Client: My target is a DUF424 family protein from Methanogenium: MYMKIHRYSGVGHIVAVCDTELLNTTLTDEDLTIHVNEGFYGTTQCTDDEVKDAIMHASNCNLIGKKAIRIAIECGILDKNGYMMIGDVPHAQIYRT
My starting nanobody, numbered sequentially along the chain, is: QVQLQESGGGLVQAGGSLRLSCAASGRGFEYFAFGWFRQAPGKEREFVAAIFPGGTPIYDADSVKGRFAISRDNAKNTVYLQMNSLKPEDTAVYYCAAKFRPFGLSDEDKYDYWGQGTQVTVSS

In silico complex, binder last:
């Protein structure tokens, strides 16, 4: 999985995670077109354990892909129904503040 | 397609207040970040304020200096800009914009969807 940590003054940090195959792809649904941008999700591959550690300590998470969503549900930070579909791709944003 | 429509602009005297509204259509409103930008005649469009999907605001400190408040109502699919202590230099067309990725919120080039704008005119 790709992961990037974004830090904003006064906001805390956002952990952005995408499944490896999704980076730089465009996801299209009936009313949405989403580009999985490497500037946001990063180009650094991380292990499952590195992703788990990062999302458990983050103020906010942005997750896209079946593997990223499954890990978040397993960690208990995302409800099993707490994601939306963009075509066949699950997506979730988590805000703890 | 996500569509944005601004309202609430008009003529107001200096020191007055206006509340702008941005009605959004399409699904996934709660996942979008929203921004307000403005363009005065003969000037480049400039950042005013933005709001994260989780409701955290960001402001351009120099232009608004605690006078403006951005908010969102996910039940109504609407974003607001409360403008207080208005000055003649706040005169501009105000644009609502939306993006699905919550980064680069002060950068107009990073926004995916735009409204047509609403005129705000502040008289001295």
């Amino acid at each position: 999985m790709y992961m990037k940590i974004h830090r904003y003054s006064g906001v805390g940090h956002i952990v952005a995670v995408c499944d490896t195959e999704l980076l730089n792809t465009t996801l299209t649904d009936e009313d949405l077109t989403i580009h999985v941008n490497e500037g946001f999700y990063g180009t650094t591959q991380c292990t499952d354990d590195e992703v788990k550690d990062a999302i458990m300590h983050a103020s906010n998470c942005n997750l896209i892909g079946k593997k990223a969503i499954r890990i978040a549900i397993e960690c208990g930070i995302l409800d099993k129904n707490g994601y939306m579909m963009i075509g066949d791709v699950p997506h979730a944003q988590i805000y703890r503040t | 397609q996500v569509q944005l429509q601004e309202s609430g602009g008009g003529l107001v005297q200096a020191g007055g207040s206006l509340r702008l509204s941005c009605a959004a259509s399409g699904r996934g409103f709660e996942y979008f970040a929203f921004g307000w930008f403005r363009q005065a005649p003969g000037k480049e469009r400039e950042f005013v304020a933005a709001i994260f999907p989780g409701g955290t605001p960001i402001y351009d400190a120099d232009s608004v200096k605690g006078r403006f408040a951005i908010s969102r109502d996910n039940a109504k699919n609407t974003v607001y800009l409360q403008m207080n202590s208005l000055k003649p230099e706040d005169t501009a067309v105000y644009y609502c914009a939306a993006k699905f990725r919550p980064f680069g919120l002060s950068d107009e080039d990073k926004y995916d969807y735009w409204g047509q704008g609403t005129q705000v005119t502040v008289s001295s």

Consultant: Every structure and binding outcome I describe is predicted rather than measured.

Client: The binder's Arg101, in CDR3, rests against target Asn37. Does R101F improve predicted binding?

Consultant: Yes. Phe101 lies against target Ile34, His35, Val36, Phe40 and Tyr41. This largely hydrophobic patch probably suits an aromatic ring better than a charged side chain. This design becomes the reference.

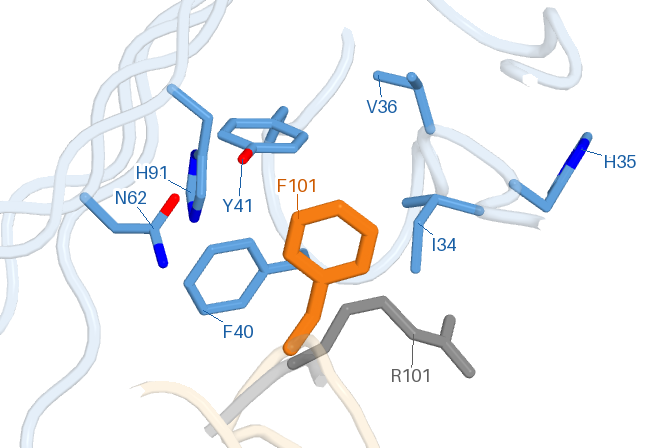
R101F near target Ile34, Val36, Phe40 and Tyr41, with the old side chain gray, the new one orange and target residues blue. Only one of the repeated predictions is pictured each time, with dashes for its possible hydrogen bonds; the text follows the consensus of the predictions, so the two can differ.

Client: In CDR1, Phe32 touches target Leu32. Can I order F32I without worrying about losing binding?

Consultant: No, binding is expected to drop. Ile32 finds no lasting contact with the target, perhaps because it lacks the ring's reach. Phe32 stays.

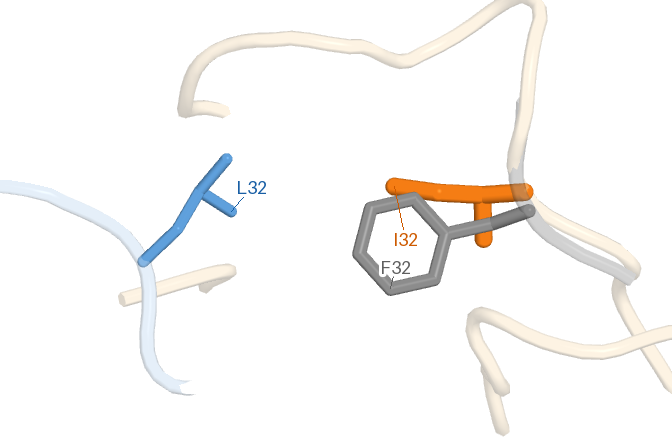
F32I beside target Leu32.

Client: Gly54 in CDR2 only grazes target Tyr95, while Phe103 in CDR3 meets target Asn37, Gly39 and Phe40. Would G54N/F103Y bind any differently from the reference?

Consultant: Yes, more strongly in the predictions. Asn54 supplies a side chain to lean on Tyr95, and Tyr103 keeps Gly39 and Phe40. This trial alone cannot divide the credit. Both edits enter the reference.

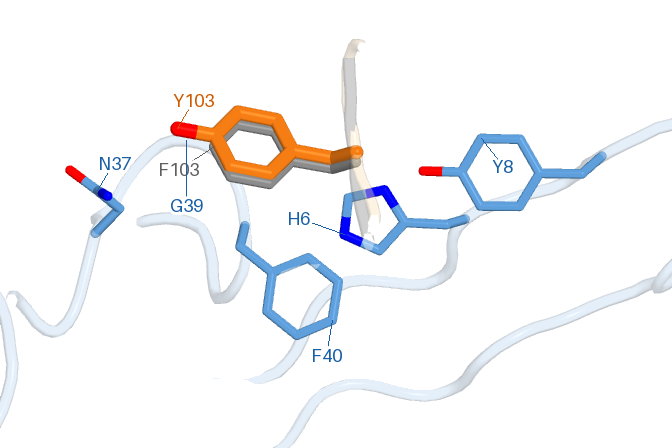
F103Y near target Asn37, Gly39 and Phe40.

Client: Tyr103 now sits on target Gly39 and Phe40. Is the Y103F reversion worse at binding?

Consultant: No, they're predicted to be comparable. Phe103 keeps both contacts and regains target Asn37. The hydroxyl seems to matter little, which points to Asn54 as the likelier source of the previous gain. The reference keeps Tyr103.

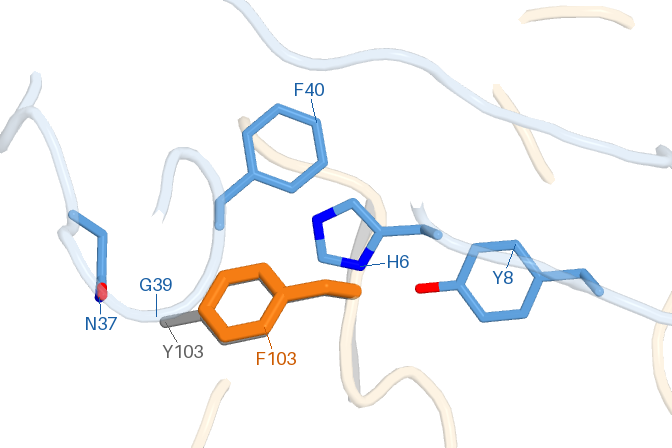
Y103F near target Asn37, Gly39 and Phe40.

Client: Phe32 touches target Leu32, and Phe100 in CDR3 nestles against target Ile34, Ile86 and His91. Is binding impaired by F32L/F100Y?

Consultant: Yes, severely, as modelled. The binder's Leu32 loses steady contact. Tyr100 touches target Leu32 and Ile34 and makes a backbone hydrogen bond with Gln93, but leaves Ile86 and His91. The binder's Arg27 also loses its backbone hydrogen bond with target Asp31. Poorer hydrophobic packing at either edited site could be responsible. Neither edit is kept.

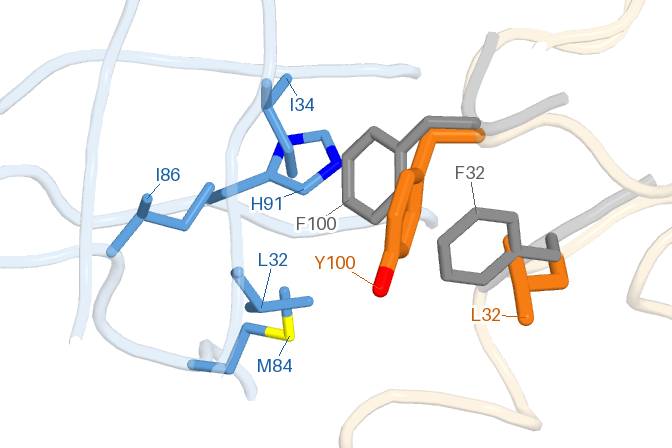
F32L/F100Y near target Leu32, Ile34, Ile86 and His91.

Client: Phe101 contacts target Ile34, Val36, Phe40 and Tyr41. Does F101W improve binding?

Consultant: No, it's roughly neutral in the predictions. Trp101 gives up Val36, adds target His35, Asn37 and His91, and hydrogen-bonds to the His35 backbone. Either ring apparently covers the patch well enough, so Phe101 stays.

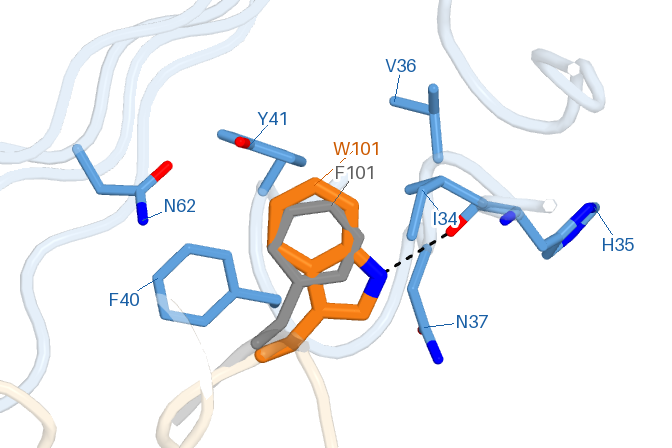
F101W near target Ile34, His35, Phe40 and Tyr41.

Client: Back to Tyr103, on target Gly39 and Phe40. Can I order Y103R without risking binding?

Consultant: No, predicted binding falls sharply. Arg103 keeps those contacts, adds target His6 and hydrogen-bonds to the Gly39 backbone, but brings its positive charge close to target Lys4. Repulsion plausibly outweighs the additions. The reference stands.

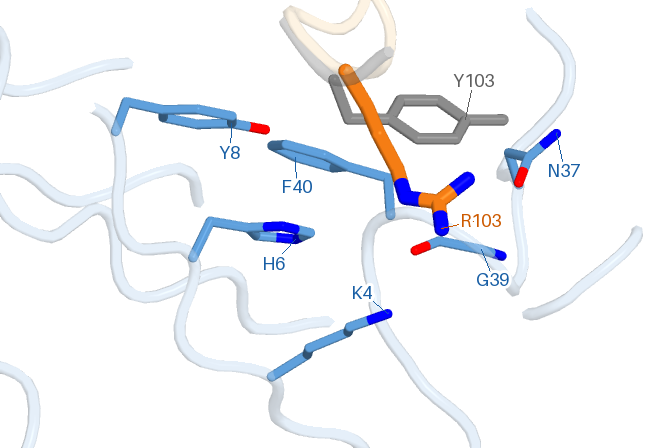
Y103R near target Lys4, His6, Gly39 and Phe40.

Client: Arg27 in CDR1 forms salt bridges with target Asp29 and Asp31, plus hydrogen bonds involving the backbone with Asp31 and Met85. Asn54 touches target Tyr95. Would R27Y/N54D bind any differently?

Consultant: Yes, it's expected to bind more weakly. Tyr27 lies against target Asp31, Leu32 and Met84 without those polar bonds, while Asp54 still touches Tyr95. Losing a positive charge beside an acidic stretch is a plausible cause, though Asp54 may contribute. Both edits are dropped.

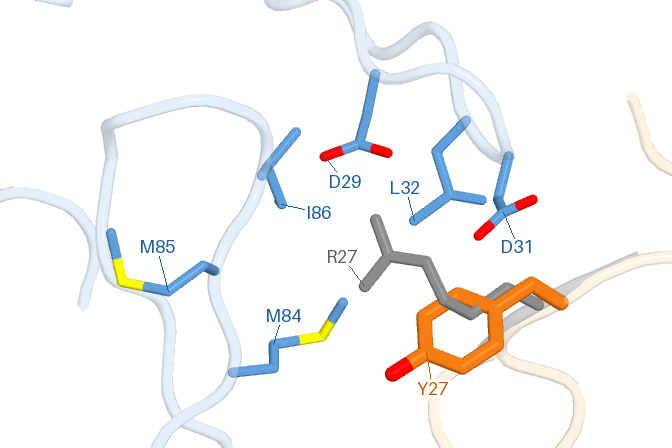
R27Y near target Asp29, Asp31, Leu32 and Met85.

Client: Gly28 in CDR1 has no consistent contact with the target. Is the G28W variant worse at binding than the reference?

Consultant: No, it's predicted to be far better. Trp28 settles against target Asp29, Leu32 and Met84 and hydrogen-bonds to Asp31. The binder's Arg27 gives up its bonds to Asp31 and Met85 and meets target Glu30, while framework Val2 gains packing and a backbone-to-backbone hydrogen bond with Asp31. The indole probably helps by covering hydrophobic surface while offering a polar partner to the acidic edge. This is the new reference.

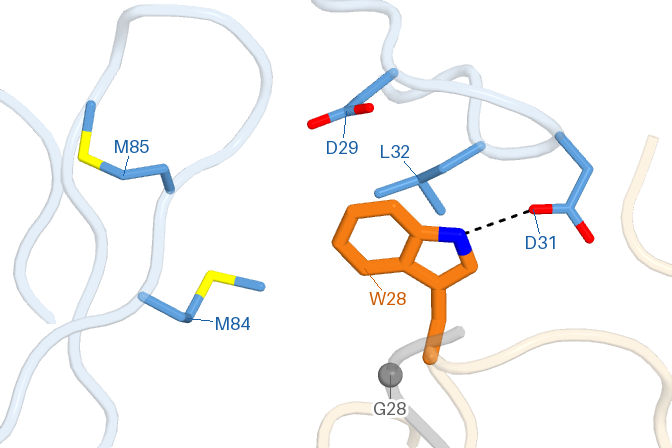
G28W near target Asp29, Asp31, Leu32 and Met84.

Client: Phe52 in CDR2 spans target Tyr8, Val11 and Ile14. Is binding impaired by F52L?

Consultant: Yes, according to the predictions. Leu52 holds only Val11, and the binder's Val2, Thr56 and Tyr103 also lose some contact. Leucine seems too small to bridge this patch, so Phe52 stays.

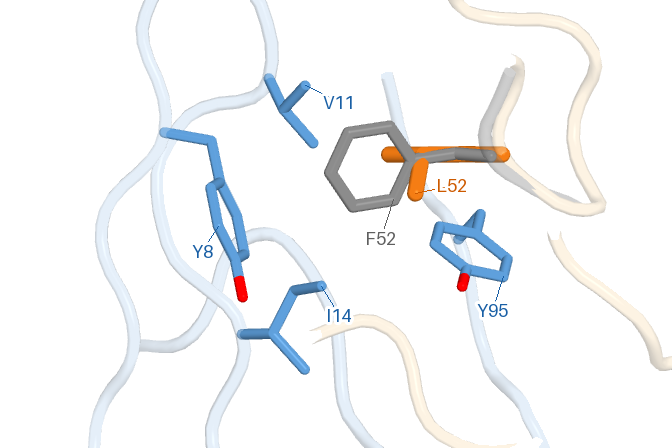
F52L near target Tyr8, Val11 and Ile14.

Client: In the current reference, Tyr103 touches target Asn37, Gly39 and Phe40. Does Y103K improve binding?

Consultant: No, it makes predicted binding much worse. Lys103 touches target His6 and hydrogen-bonds to the Gly39 backbone, but leaves Phe40 and sits near target Lys4. As with arginine, positive charge looks unwelcome here. Tyr103 remains.

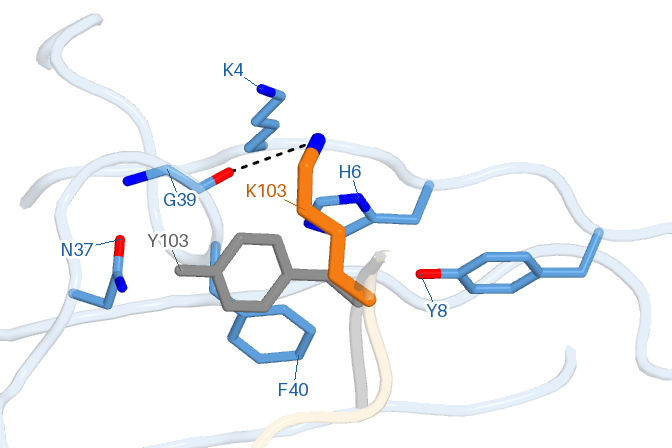
Y103K near target Lys4, His6, Gly39 and Phe40.

Client: With Phe32 on target Leu32, and Tyr103 on target Asn37, Gly39 and Phe40, can I safely order F32M/Y103R?

Consultant: No, expect a large loss of binding. Met32 makes no stable contact, and the binder's Phe52 slips off target Ile14. Arg103 touches Gly39 and Phe40 and hydrogen-bonds to the Gly39 backbone. It shows no close approach to target Lys4 this time, so repulsion is a less certain explanation, although Y103R alone was already very costly. Neither edit is carried forward.

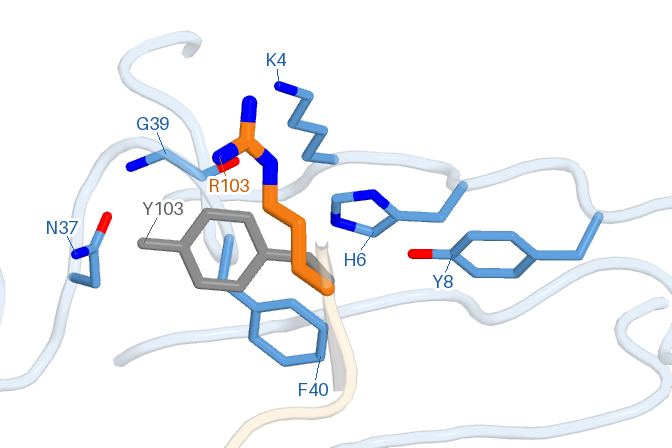
Y103R near target Lys4, Asn37, Gly39 and Phe40.

Client: Pro53 in CDR2 rests on target Tyr95. Would P53I bind any differently from the reference?

Consultant: Yes, more weakly, as computed. Ile53 keeps Tyr95 and adds target Gln93, but the binder's Tyr31 loses its packing on Gln93, and Thr56 leaves target Gly10. Proline may hold the loop in a shape that suits its neighbours. It stays.

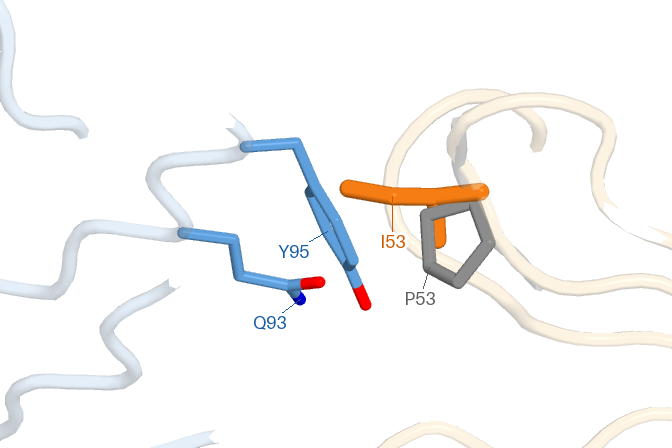
P53I near target Gln93 and Tyr95.

Client: Tyr31 in CDR1 lies against target Met84 and Gln93, with a backbone hydrogen bond to Gln93. Is the Y31V variant worse at binding?

Consultant: Yes, it's predicted to be worse. Val31 has the same partners and hydrogen bond, so the contacts don't explain the loss; it may simply bury less surface. Tyr31 is retained.

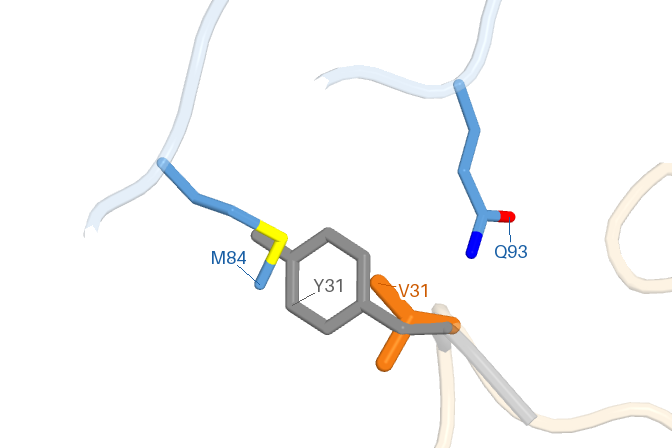
Y31V near target Met84 and Gln93.

Client: Tyr103 still meets target Asn37, Gly39 and Phe40. Is binding impaired by Y103N?

Consultant: No, predicted binding is preserved. Asn103 touches only Phe40, which suggests this position can do without a ring. The reference is unchanged.

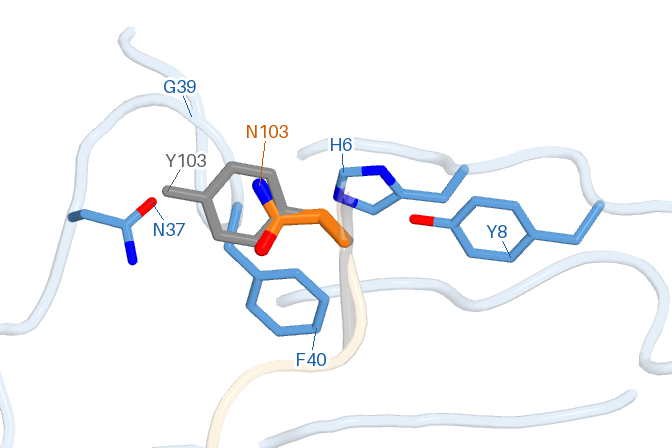
Y103N near target Asn37, Gly39 and Phe40.

Client: Phe52 covers target Tyr8, Val11 and Ile14, and Tyr103 covers target Asn37, Gly39 and Phe40. Does F52M/Y103P improve binding?

Consultant: No, modelled binding is far worse. Met52 abandons its patch for target Tyr95, and the binder's Thr56 loses target Gly10 and Val11. Pro103 touches target His6, Tyr8 and Phe40. Lost CDR2 packing or a proline-constrained CDR3 could be to blame, and this trial cannot separate them. Both are set aside.

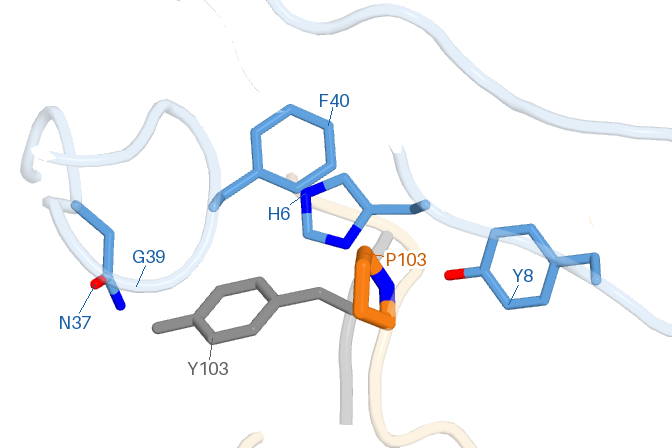
Y103P near target His6, Tyr8 and Phe40.

Client: Which design comes out best overall?

Consultant: The one carrying G28W/G54N/R101F/F103Y. It is predicted to bind far better than the starting nanobody, with a confidently modelled interface. Its sequence is: QVQLQESGGGLVQAGGSLRLSCAASGRWFEYFAFGWFRQAPGKEREFVAAIFPNGTPIYDADSVKGRFAISRDNAKNTVYLQMNSLKPEDTAVYYCAAKFFPYGLSDEDKYDYWGQGTQVTVSS

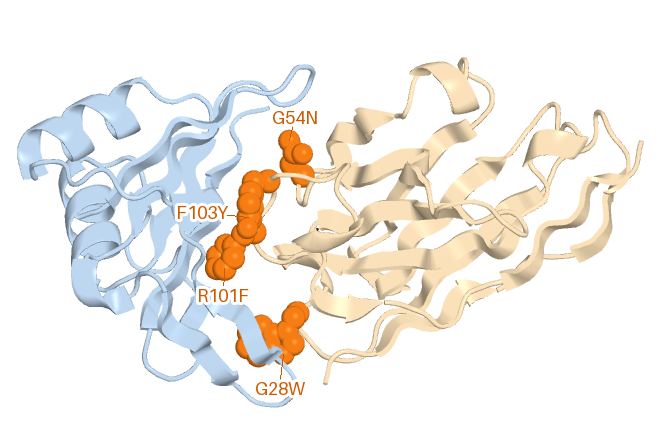
The final complex, with the target pale blue, the binder pale orange and side chains that differ from the start as orange spheres.

Client: What does this target want from a binder?

Consultant: The predictions favor aromatic side chains on its hydrophobic patches. Trp28, over target Leu32 and Met84 with a hydrogen bond to Asp31, gives the largest gain. Position 101 takes phenylalanine or tryptophan against target Ile34, Phe40 and Tyr41. Tyr31, Phe32 and Phe52 each fare better than the smaller aliphatic replacements tried.

They also favor keeping Pro53 and probably Asn54 against target Tyr95. Arg27, which ends up salt-bridged to target Asp29 and Glu30, and Phe100, against target Ile34, Ile86 and His91, look worth keeping too, though each was changed only alongside another edit.

Position 103 accepts tyrosine, phenylalanine or asparagine, but the predictions argue strongly against arginine or lysine there, near target Lys4, and proline is suspect. Extra contacts alone are no guide, since Trp101, Arg103 and Ile53 all add some without improving predicted binding.